Editing an antibody Fv against a Rhodobacterales ABM domain-containing protein

The target was an ABM domain-containing protein from Rhodobacterales, or possibly one domain of it: MIIRIFQVTVHEGKEDEFRDFFLDTALPLMKRQDGLVSITPGLPRPESPQDFTMVMVWTDLGALRAFAGEDWRHAHIHADEANLVKARRLSHYELAESAS

The starting binder was this antibody Fv: VH: EVKLQESGGGLVQPGGSMKLSCVASGFKIRYVNMSWVRQSPEKGLEWVAEIRSKFRDSATHYAESVKGKFIISRDDSKSRLYLQMNSLRAEDTGIYYCVLVFHFMPIFMYWGQGTSVTVSS VL: DIQLTQSPAFMAASPGEKVTITCSVSSSIDTYDFHWYQQKSETSPKPWIYGATTRPSGVPVRFSGSGSGTSYSLTISSMEAEDAATYYCQQISNGPWTFGGGTKLEIK

Here is the predicted structure of the unmutated complex.
Amino acid sequence: MIIRIFQVTVHEGKEDEFRDFFLDTALPLMKRQDGLVSITPGLPRPESPQDFTMVMVWTDLGALRAFAGEDWRHAHIHADEANLVKARRLSHYELAESAS
Amino acid sequence: EVKLQESGGGLVQPGGSMKLSCVASGFKIRYVNMSWVRQSPEKGLEWVAEIRSKFRDSATHYAESVKGKFIISRDDSKSRLYLQMNSLRAEDTGIYYCVLVFHFMPIFMYWGQGTSVTVSS
Amino acid sequence: DIQLTQSPAFMAASPGEKVTITCSVSSSIDTYDFHWYQQKSETSPKPWIYGATTRPSGVPVRFSGSGSGTSYSLTISSMEAEDAATYYCQQISNGPWTFGGGTKLEIK
């Protein structure tokens, strides 16, 4: 299984709007993706007040490619997002073992 | 659970009016762009109108063929998209689809099942 | 407006044949804004290939998309009876969304 960590830094002053979008729109749409084992949204802490994350576990690379395409390792910033999103980062790991 | 469902189609006389509705389930529509697309045998698939997300001030855009006749709107609290269609002509006959295309992680694409509109005497 | 020209308008293929459908775009667009749809009788168009090359879950591996700029293709490596449908290309990059005229694909 593959861990995918999506991180985004929003522009100053956009945190509340992005939070509402992140929880009420992006998260429900992500939960419907085939091959997504789990998804955990992370909201900002005071130490990094503009930073959001989604920590995902995908069944395999095939499922992730079906979602993100052949260029799955890179984040794509669309023009519609540039008004809110200052930066985004992606990282990927092999799942070693889940701890409950 | 993510679903788009159109309603409000039917038969209408030339020059008449009709209001289409689309209900979104499983997500909130405030922060996405929503569109209407129609399909007819004569013209195929044709984009009709768009209402942008709140991030884009809910700006509206229309195909030239419907500008001044159709009004797209939404009620975010009810998760509904609307298309008010006025001064209908035979060329407006077709199946009308509620469509979501949203670029984030990386893209979400959803189509409703469509509602049929027939403009005929 | 950006014009999309599909070729051919219709074709038939025997089981096992390779099928290629093309879509020409009147000016260059970002591949991420180019999509293919499959439509069967009495159903809505279904997203089939998005971002020119991405095959969503549930689409058979025999389908692939390619291209960039002004020239795009949808390929079926080995035709099956269930692949008989109408295929549409679409762009969402510039101005109003535009669609190709469709390619009706039948089984021989």

The site centred on a hydrophobic patch of the target, including Phe6, Phe21, Leu29, Met30 and Phe67, bordered by polar residues such as Asp24, His78 and Asp80. The binder covered the patch mainly with CDR-H3. Every structure and every effect on binding here was computed, so take them as plausible estimates rather than measurements.

I will label binder residues VH or VL and leave target residues unlabelled, numbering sequentially along each chain. Each mutant was built on, and compared with, the best design so far.

The first mutant combined VH p.Gly26Tyr, p.Tyr31Ile, p.Phe55Gly and p.His103Arg, and was a far poorer predicted binder. Originally, VH Tyr31 and VH Phe55 both lay against Phe21, while VH His103 hydrogen-bonded to His78. Removing those rings may have been costly, but the mutant could not be placed reliably on the target.

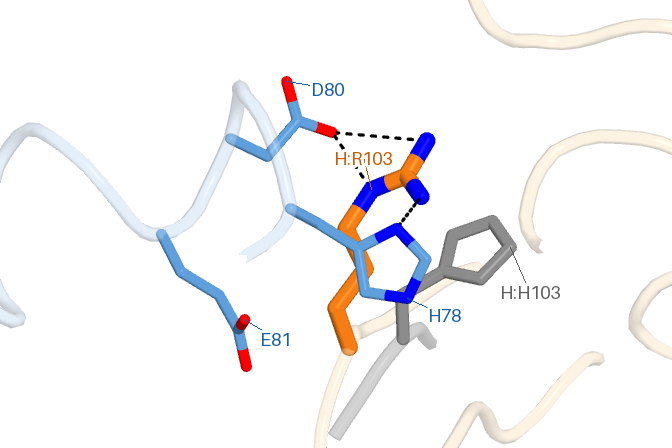
VH p.His103Arg near His78, Asp80 and Glu81, with the old side chain gray, the new one orange and target residues blue. The close-ups each come from a single predicted structure, whose polar contacts are dashed; the discussion ignores those that don't recur across predictions.

Next came VH p.Lys28Gln with p.Arg56Gln, giving a better predicted binder. In CDR-H1, VH Gln28 preserved the backbone hydrogen bonds to Asp24 and Thr25. In CDR-H2, VH Gln56 replaced a salt bridge to Asp80 with a hydrogen bond to its backbone, and elsewhere VH Met105 reached Phe67. Neither edit could be credited alone, and both were carried forward.

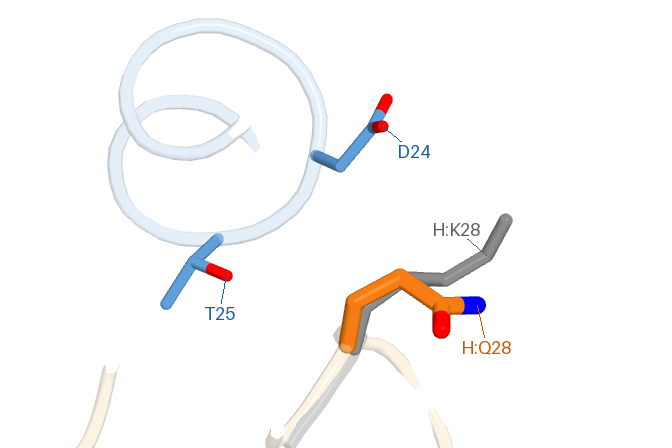
VH p.Lys28Gln beside Asp24 and Thr25.

Pairing VH p.Gly26Phe with p.Tyr31Leu made a poorer predicted binder. The leucine still met Asp20 and Phe21 but lost Glu17, and the phenylalanine found no lasting partner. VH Gln28 also lost its backbone hydrogen bonds, suggesting that CDR-H1 had shifted.

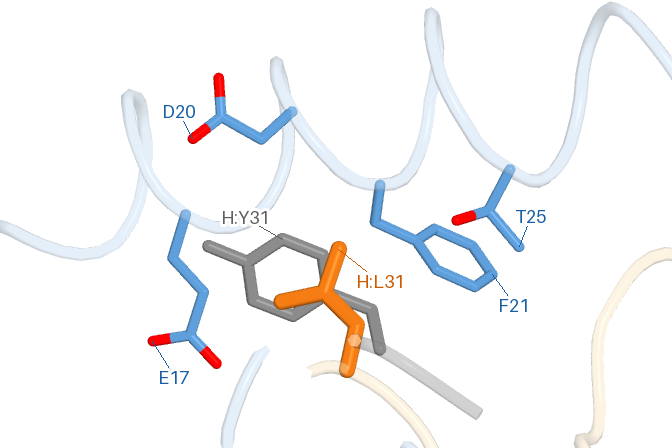
VH p.Tyr31Leu with Glu17, Asp20, Phe21 and Thr25.

The mutant carrying VH p.Phe55Tyr and p.Phe108Met with VL p.Tyr32Asp and p.Thr53Asn was a much poorer predicted binder. VH Phe55 had rested against Glu17, Phe21 and Leu84, and VH Phe108 against Leu29, Met30 and Phe67. VL Tyr32 and VL Thr53 had hydrogen-bonded to Asp71 and Glu70, respectively. No dependable complex emerged to show which change mattered.

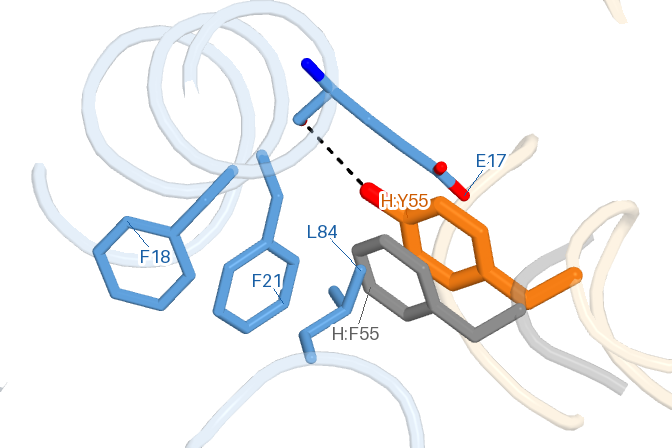
VH p.Phe55Tyr among Glu17, Phe18, Phe21 and Leu84.

With VH p.Pro106Glu alone, predicted binding stayed about the same, and the edit was not kept. The glutamate retained proline's contact with Ala68 and added Phe67, while a few contacts elsewhere disappeared. This CDR-H3 position apparently did not require proline's rigidity.

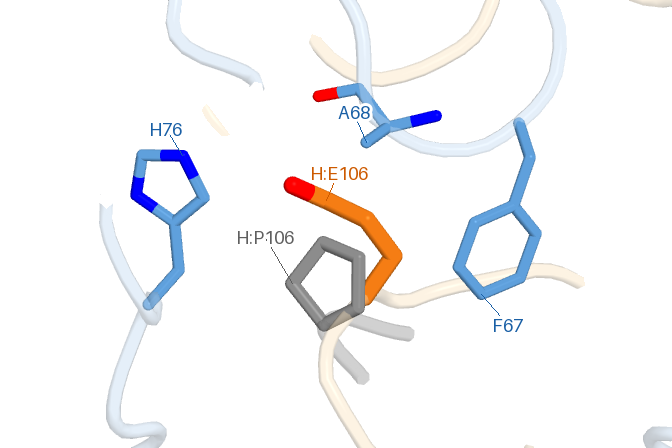
VH p.Pro106Glu near Phe67, Ala68 and His76.

VH p.Gln28Ile produced a poorer predicted binder. Isoleucine still touched Asp24 and bonded to Thr25, but the backbone-to-backbone hydrogen bond with Asp24 was gone, as were more distant bonds to Asp80 and Asn83. A side chain that branches so near the backbone may have disturbed the loop's fit.

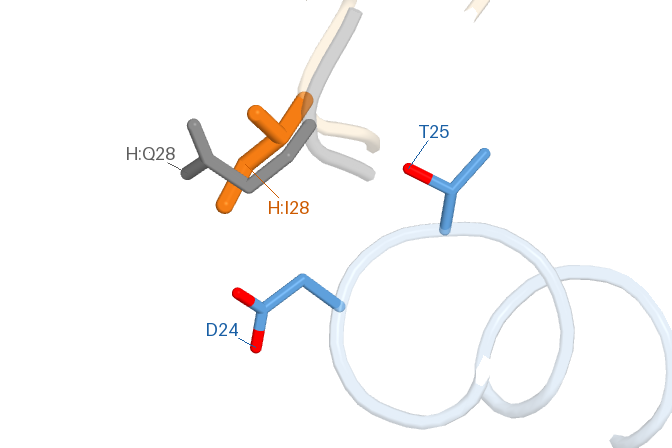
VH p.Gln28Ile beside Asp24 and Thr25.

Then VH p.Gln28Lys joined VL p.Thr53Asp, p.Thr54Ala and p.Asn94Ser, and the result was a better predicted binder. The restored lysine kept the backbone bonds and formed a salt bridge with the acidic Asp24. VL Asp53 held the backbone of Glu70 as threonine had, VL Ala54 gave up a hydrogen bond to Gly69, and VL position 94 stayed out of regular contact. The salt bridge may have helped, though the same lysine had lacked it at the start. All four edits went forward.

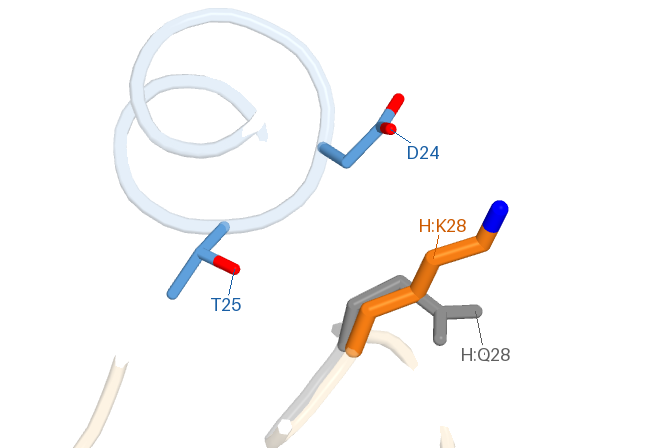
VH p.Gln28Lys beside Asp24 and Thr25.

Together, VH p.Phe27Tyr, p.Lys28Asn, p.Phe104Gln and p.Phe108Met yielded a far poorer predicted binder. VH Phe104 had nestled among Phe6, Phe18, Phe21, Phe22 and Ala26, a largely aromatic pocket that would presumably suit a polar amide badly. The mutant's placement was too uncertain to confirm that.

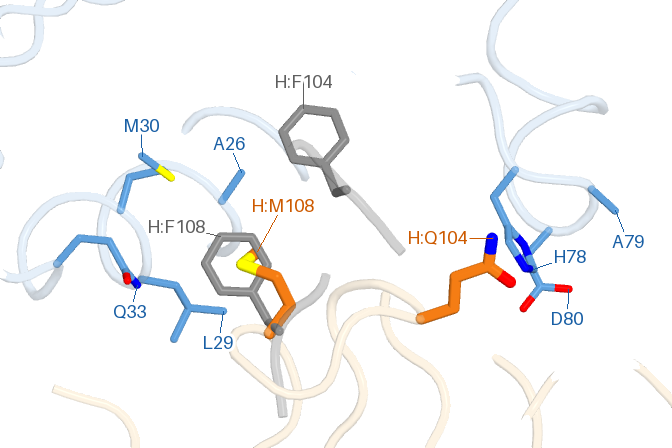
VH p.Phe104Gln and p.Phe108Met, overlaid on the earlier design's pose, with Ala26, Leu29, Met30, Gln33, His78 and Asp80.

Another mutant took VH p.Phe104Leu and p.Phe108Ile with VL p.Asp30Gln and p.Tyr32Gln. It was a much poorer predicted binder. VH Leu104 reached only Phe6 and Phe21, VH Ile108 merely grazed Leu29 and Met30, and VL Gln32 lost the tyrosine's contact with His76. Hydrophobic character alone seemed insufficient to fill the pocket, although the other edits may have contributed.

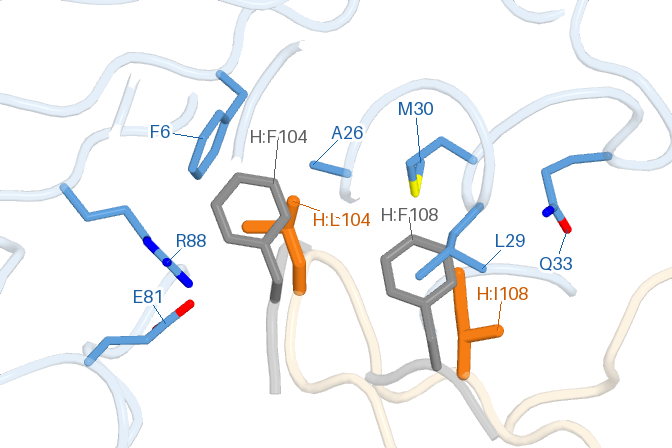
VH p.Phe104Leu and p.Phe108Ile with Phe6, Ala26, Leu29, Met30 and Gln33.

Combining VH p.Val32Asn and p.Phe108Gln with VL p.Tyr32His and p.Tyr50Ile gave a poorer predicted binder. VL His32 still met His76, but VL Ile50 lost the tyrosine's hydrogen bond to the Phe67 backbone. VH Gln108 let go of Leu29 and Met30, and VH Met105 of Met30 and Met54, so thinner hydrophobic packing was a plausible cause.

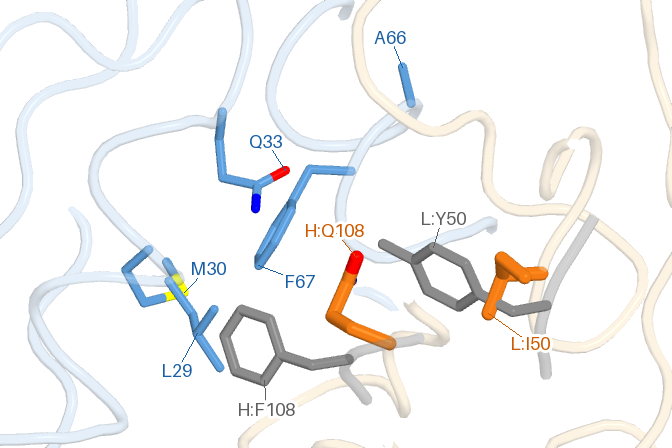
VH p.Phe108Gln and VL p.Tyr50Ile with Leu29, Met30, Gln33, Ala66 and Phe67.

VH p.Phe55Leu, p.Gln56Tyr, p.Phe104Pro and p.Tyr110Phe came next, and made a far poorer predicted binder. Of the aromatic pocket, VH Pro104 retained only Phe21, a residue that VH Leu55 no longer reached. VH Tyr56 bonded to the Asp80 backbone and VH Phe110 stayed on Leu29, leaving the underfilled pocket as a leading suspect, alongside lost backbone bonds at VH Lys28.

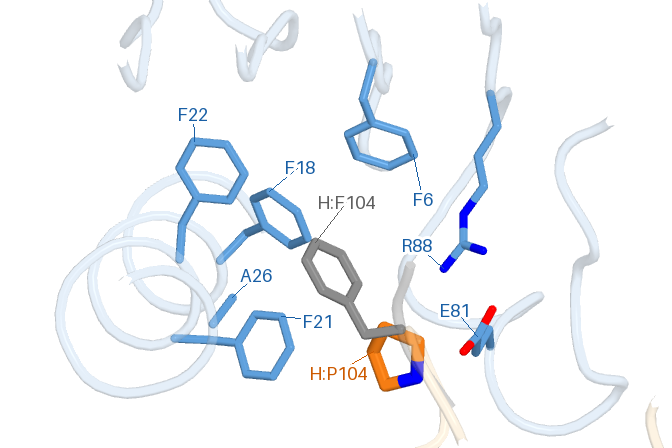
VH p.Phe104Pro with Phe6, Phe18, Phe21, Phe22, Ala26 and Glu81.

With VH p.Arg52Pro and VL p.Asp33Glu, the Fv became a much poorer predicted binder. Proline removed the arginine's salt bridge to Asp80. Glutamate preserved the aspartate's charge but lost its hydrogen bond to His78, perhaps because it was too long. Either loss along this polar edge could have mattered.

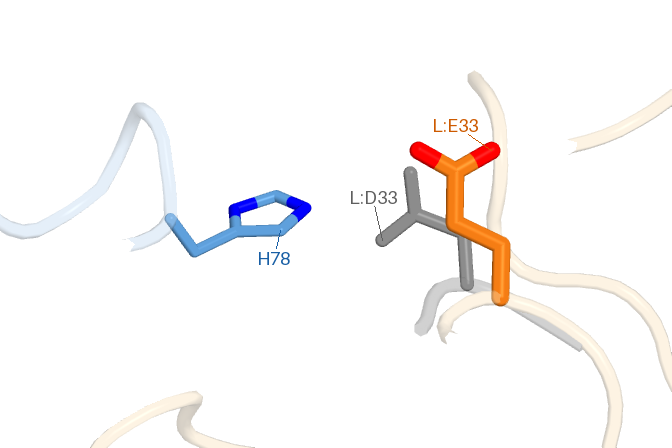
VL p.Asp33Glu beside His78.

On its own, VH p.Phe108Ile resulted in a poorer predicted binder. Isoleucine touched Leu29 and Met30 as phenylalanine had, so the local contacts did not explain the drop. Farther away, VL Asp33 lost His78 and VH Phe27 lost Thr25 while bonds to Asp80 returned, hinting at a shifted fit.

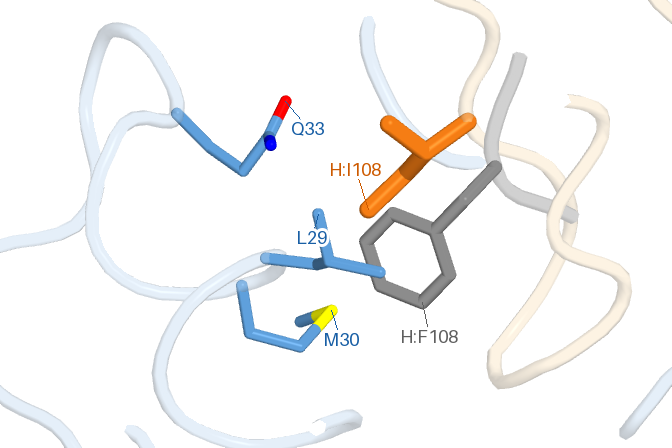
VH p.Phe108Ile near Leu29, Met30 and Gln33.

On its own, VL p.Tyr50Ile gave a better predicted binder and was kept. This framework position lost its hydrogen bond to Phe67 and made no lasting contact in return. However, VH Met105 took over from VH Pro106 against Phe67, and VH Gln56 regained the Asp80 backbone. Removing the bulky ring may have let CDR-H3 settle. The earlier mutant containing this edit had therefore probably suffered from its other changes.

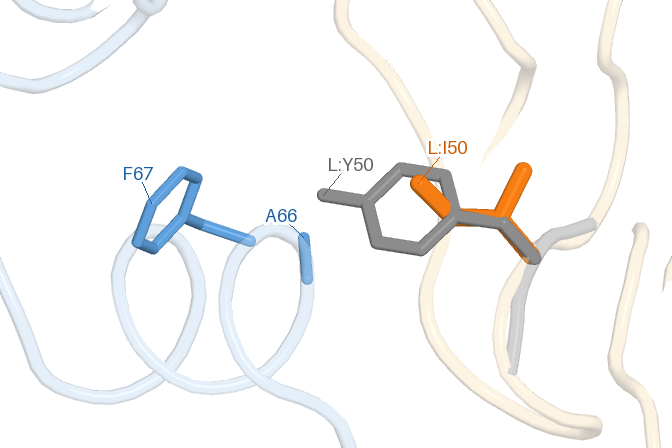
VL p.Tyr50Ile near Ala66 and Phe67.

A mutant with VH p.Phe55Met, p.Phe104Ser and p.Pro106Ile plus VL p.Asp30Leu proved a far poorer predicted binder. VH Ser104 hydrogen-bonded to Glu81 but kept only Phe21 from the pocket, while VH Met55 held Leu84 and lost Glu17 and Phe21. The new polar bonds, and VH Ile106 against Phe67, apparently could not replace the aromatic packing.

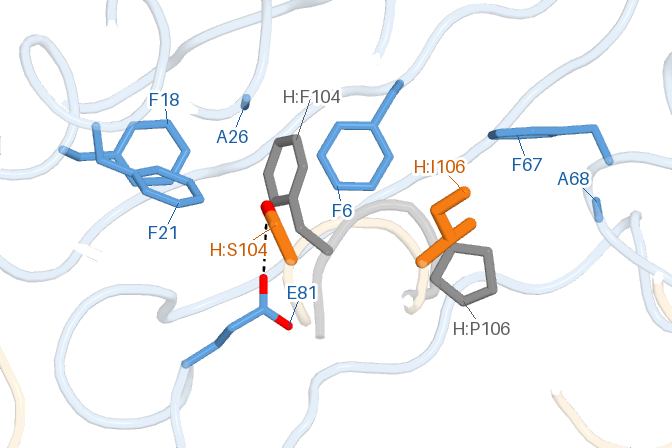
VH p.Phe104Ser and p.Pro106Ile with Phe6, Phe18, Phe21, Phe67, Ala68 and Glu81.

VH p.Lys28Ser, p.Arg52Lys, p.Pro106Gln and p.Phe108Leu made a comparable predicted binder, and were not adopted. Much of the chemistry survived: VH Ser28 kept the backbone bonds, VH Lys52 the Asp80 salt bridge, and VH Leu108 the contacts with Leu29 and Met30. VH Gln106 added hydrogen bonds to the backbones of Phe67 and Ala68, though gains and losses may have cancelled.

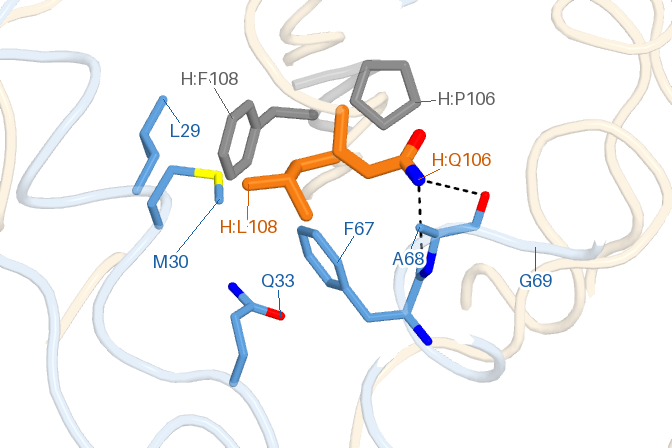
VH p.Phe108Leu and p.Pro106Gln with Leu29, Met30, Phe67 and Ala68.

The best design overall thus carried VH p.Arg56Gln and VL p.Tyr50Ile, p.Thr53Asp, p.Thr54Ala and p.Asn94Ser, with VH position 28 back at lysine. It was a far better predicted binder than the starting Fv, and its interface was modelled with confidence.

Its sequence was: VH: EVKLQESGGGLVQPGGSMKLSCVASGFKIRYVNMSWVRQSPEKGLEWVAEIRSKFQDSATHYAESVKGKFIISRDDSKSRLYLQMNSLRAEDTGIYYCVLVFHFMPIFMYWGQGTSVTVSS VL: DIQLTQSPAFMAASPGEKVTITCSVSSSIDTYDFHWYQQKSETSPKPWIIGADARPSGVPVRFSGSGSGTSYSLTISSMEAEDAATYYCQQISSGPWTFGGGTKLEIK

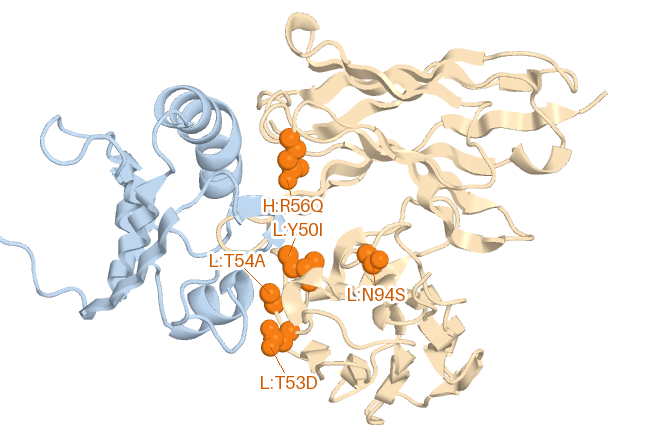
The whole final complex, with the target pale blue, the binder pale orange and side chains that differ from the start as orange spheres.

So what did this target want? The predictions favored a hydrophobic centre, with VH Phe104 in the aromatic pocket, VH Met105 beside it, and VH Tyr31, VH Phe55 and VH Phe102 around Phe21. Every mutant that replaced VH Phe104 or VH Phe55 was a far poorer predicted binder, although each carried other edits too. Against Leu29 and Met30, VH position 108 did better with phenylalanine than isoleucine, while leucine was tolerated in combination.

Around that centre, the predictions favored intact backbone bonds from VH position 28 to Asp24 and Thr25, a positive side chain at VH position 52 facing Asp80, and VH His103 and VL Asp33 bonded to His78. VH position 106 accepted polar side chains, and VL position 50 did better with isoleucine than tyrosine despite losing a hydrogen bond. The changes to avoid, by these predictions, were isoleucine at VH position 28 or 108 and, above all, smaller or polar side chains in place of the central aromatic rings.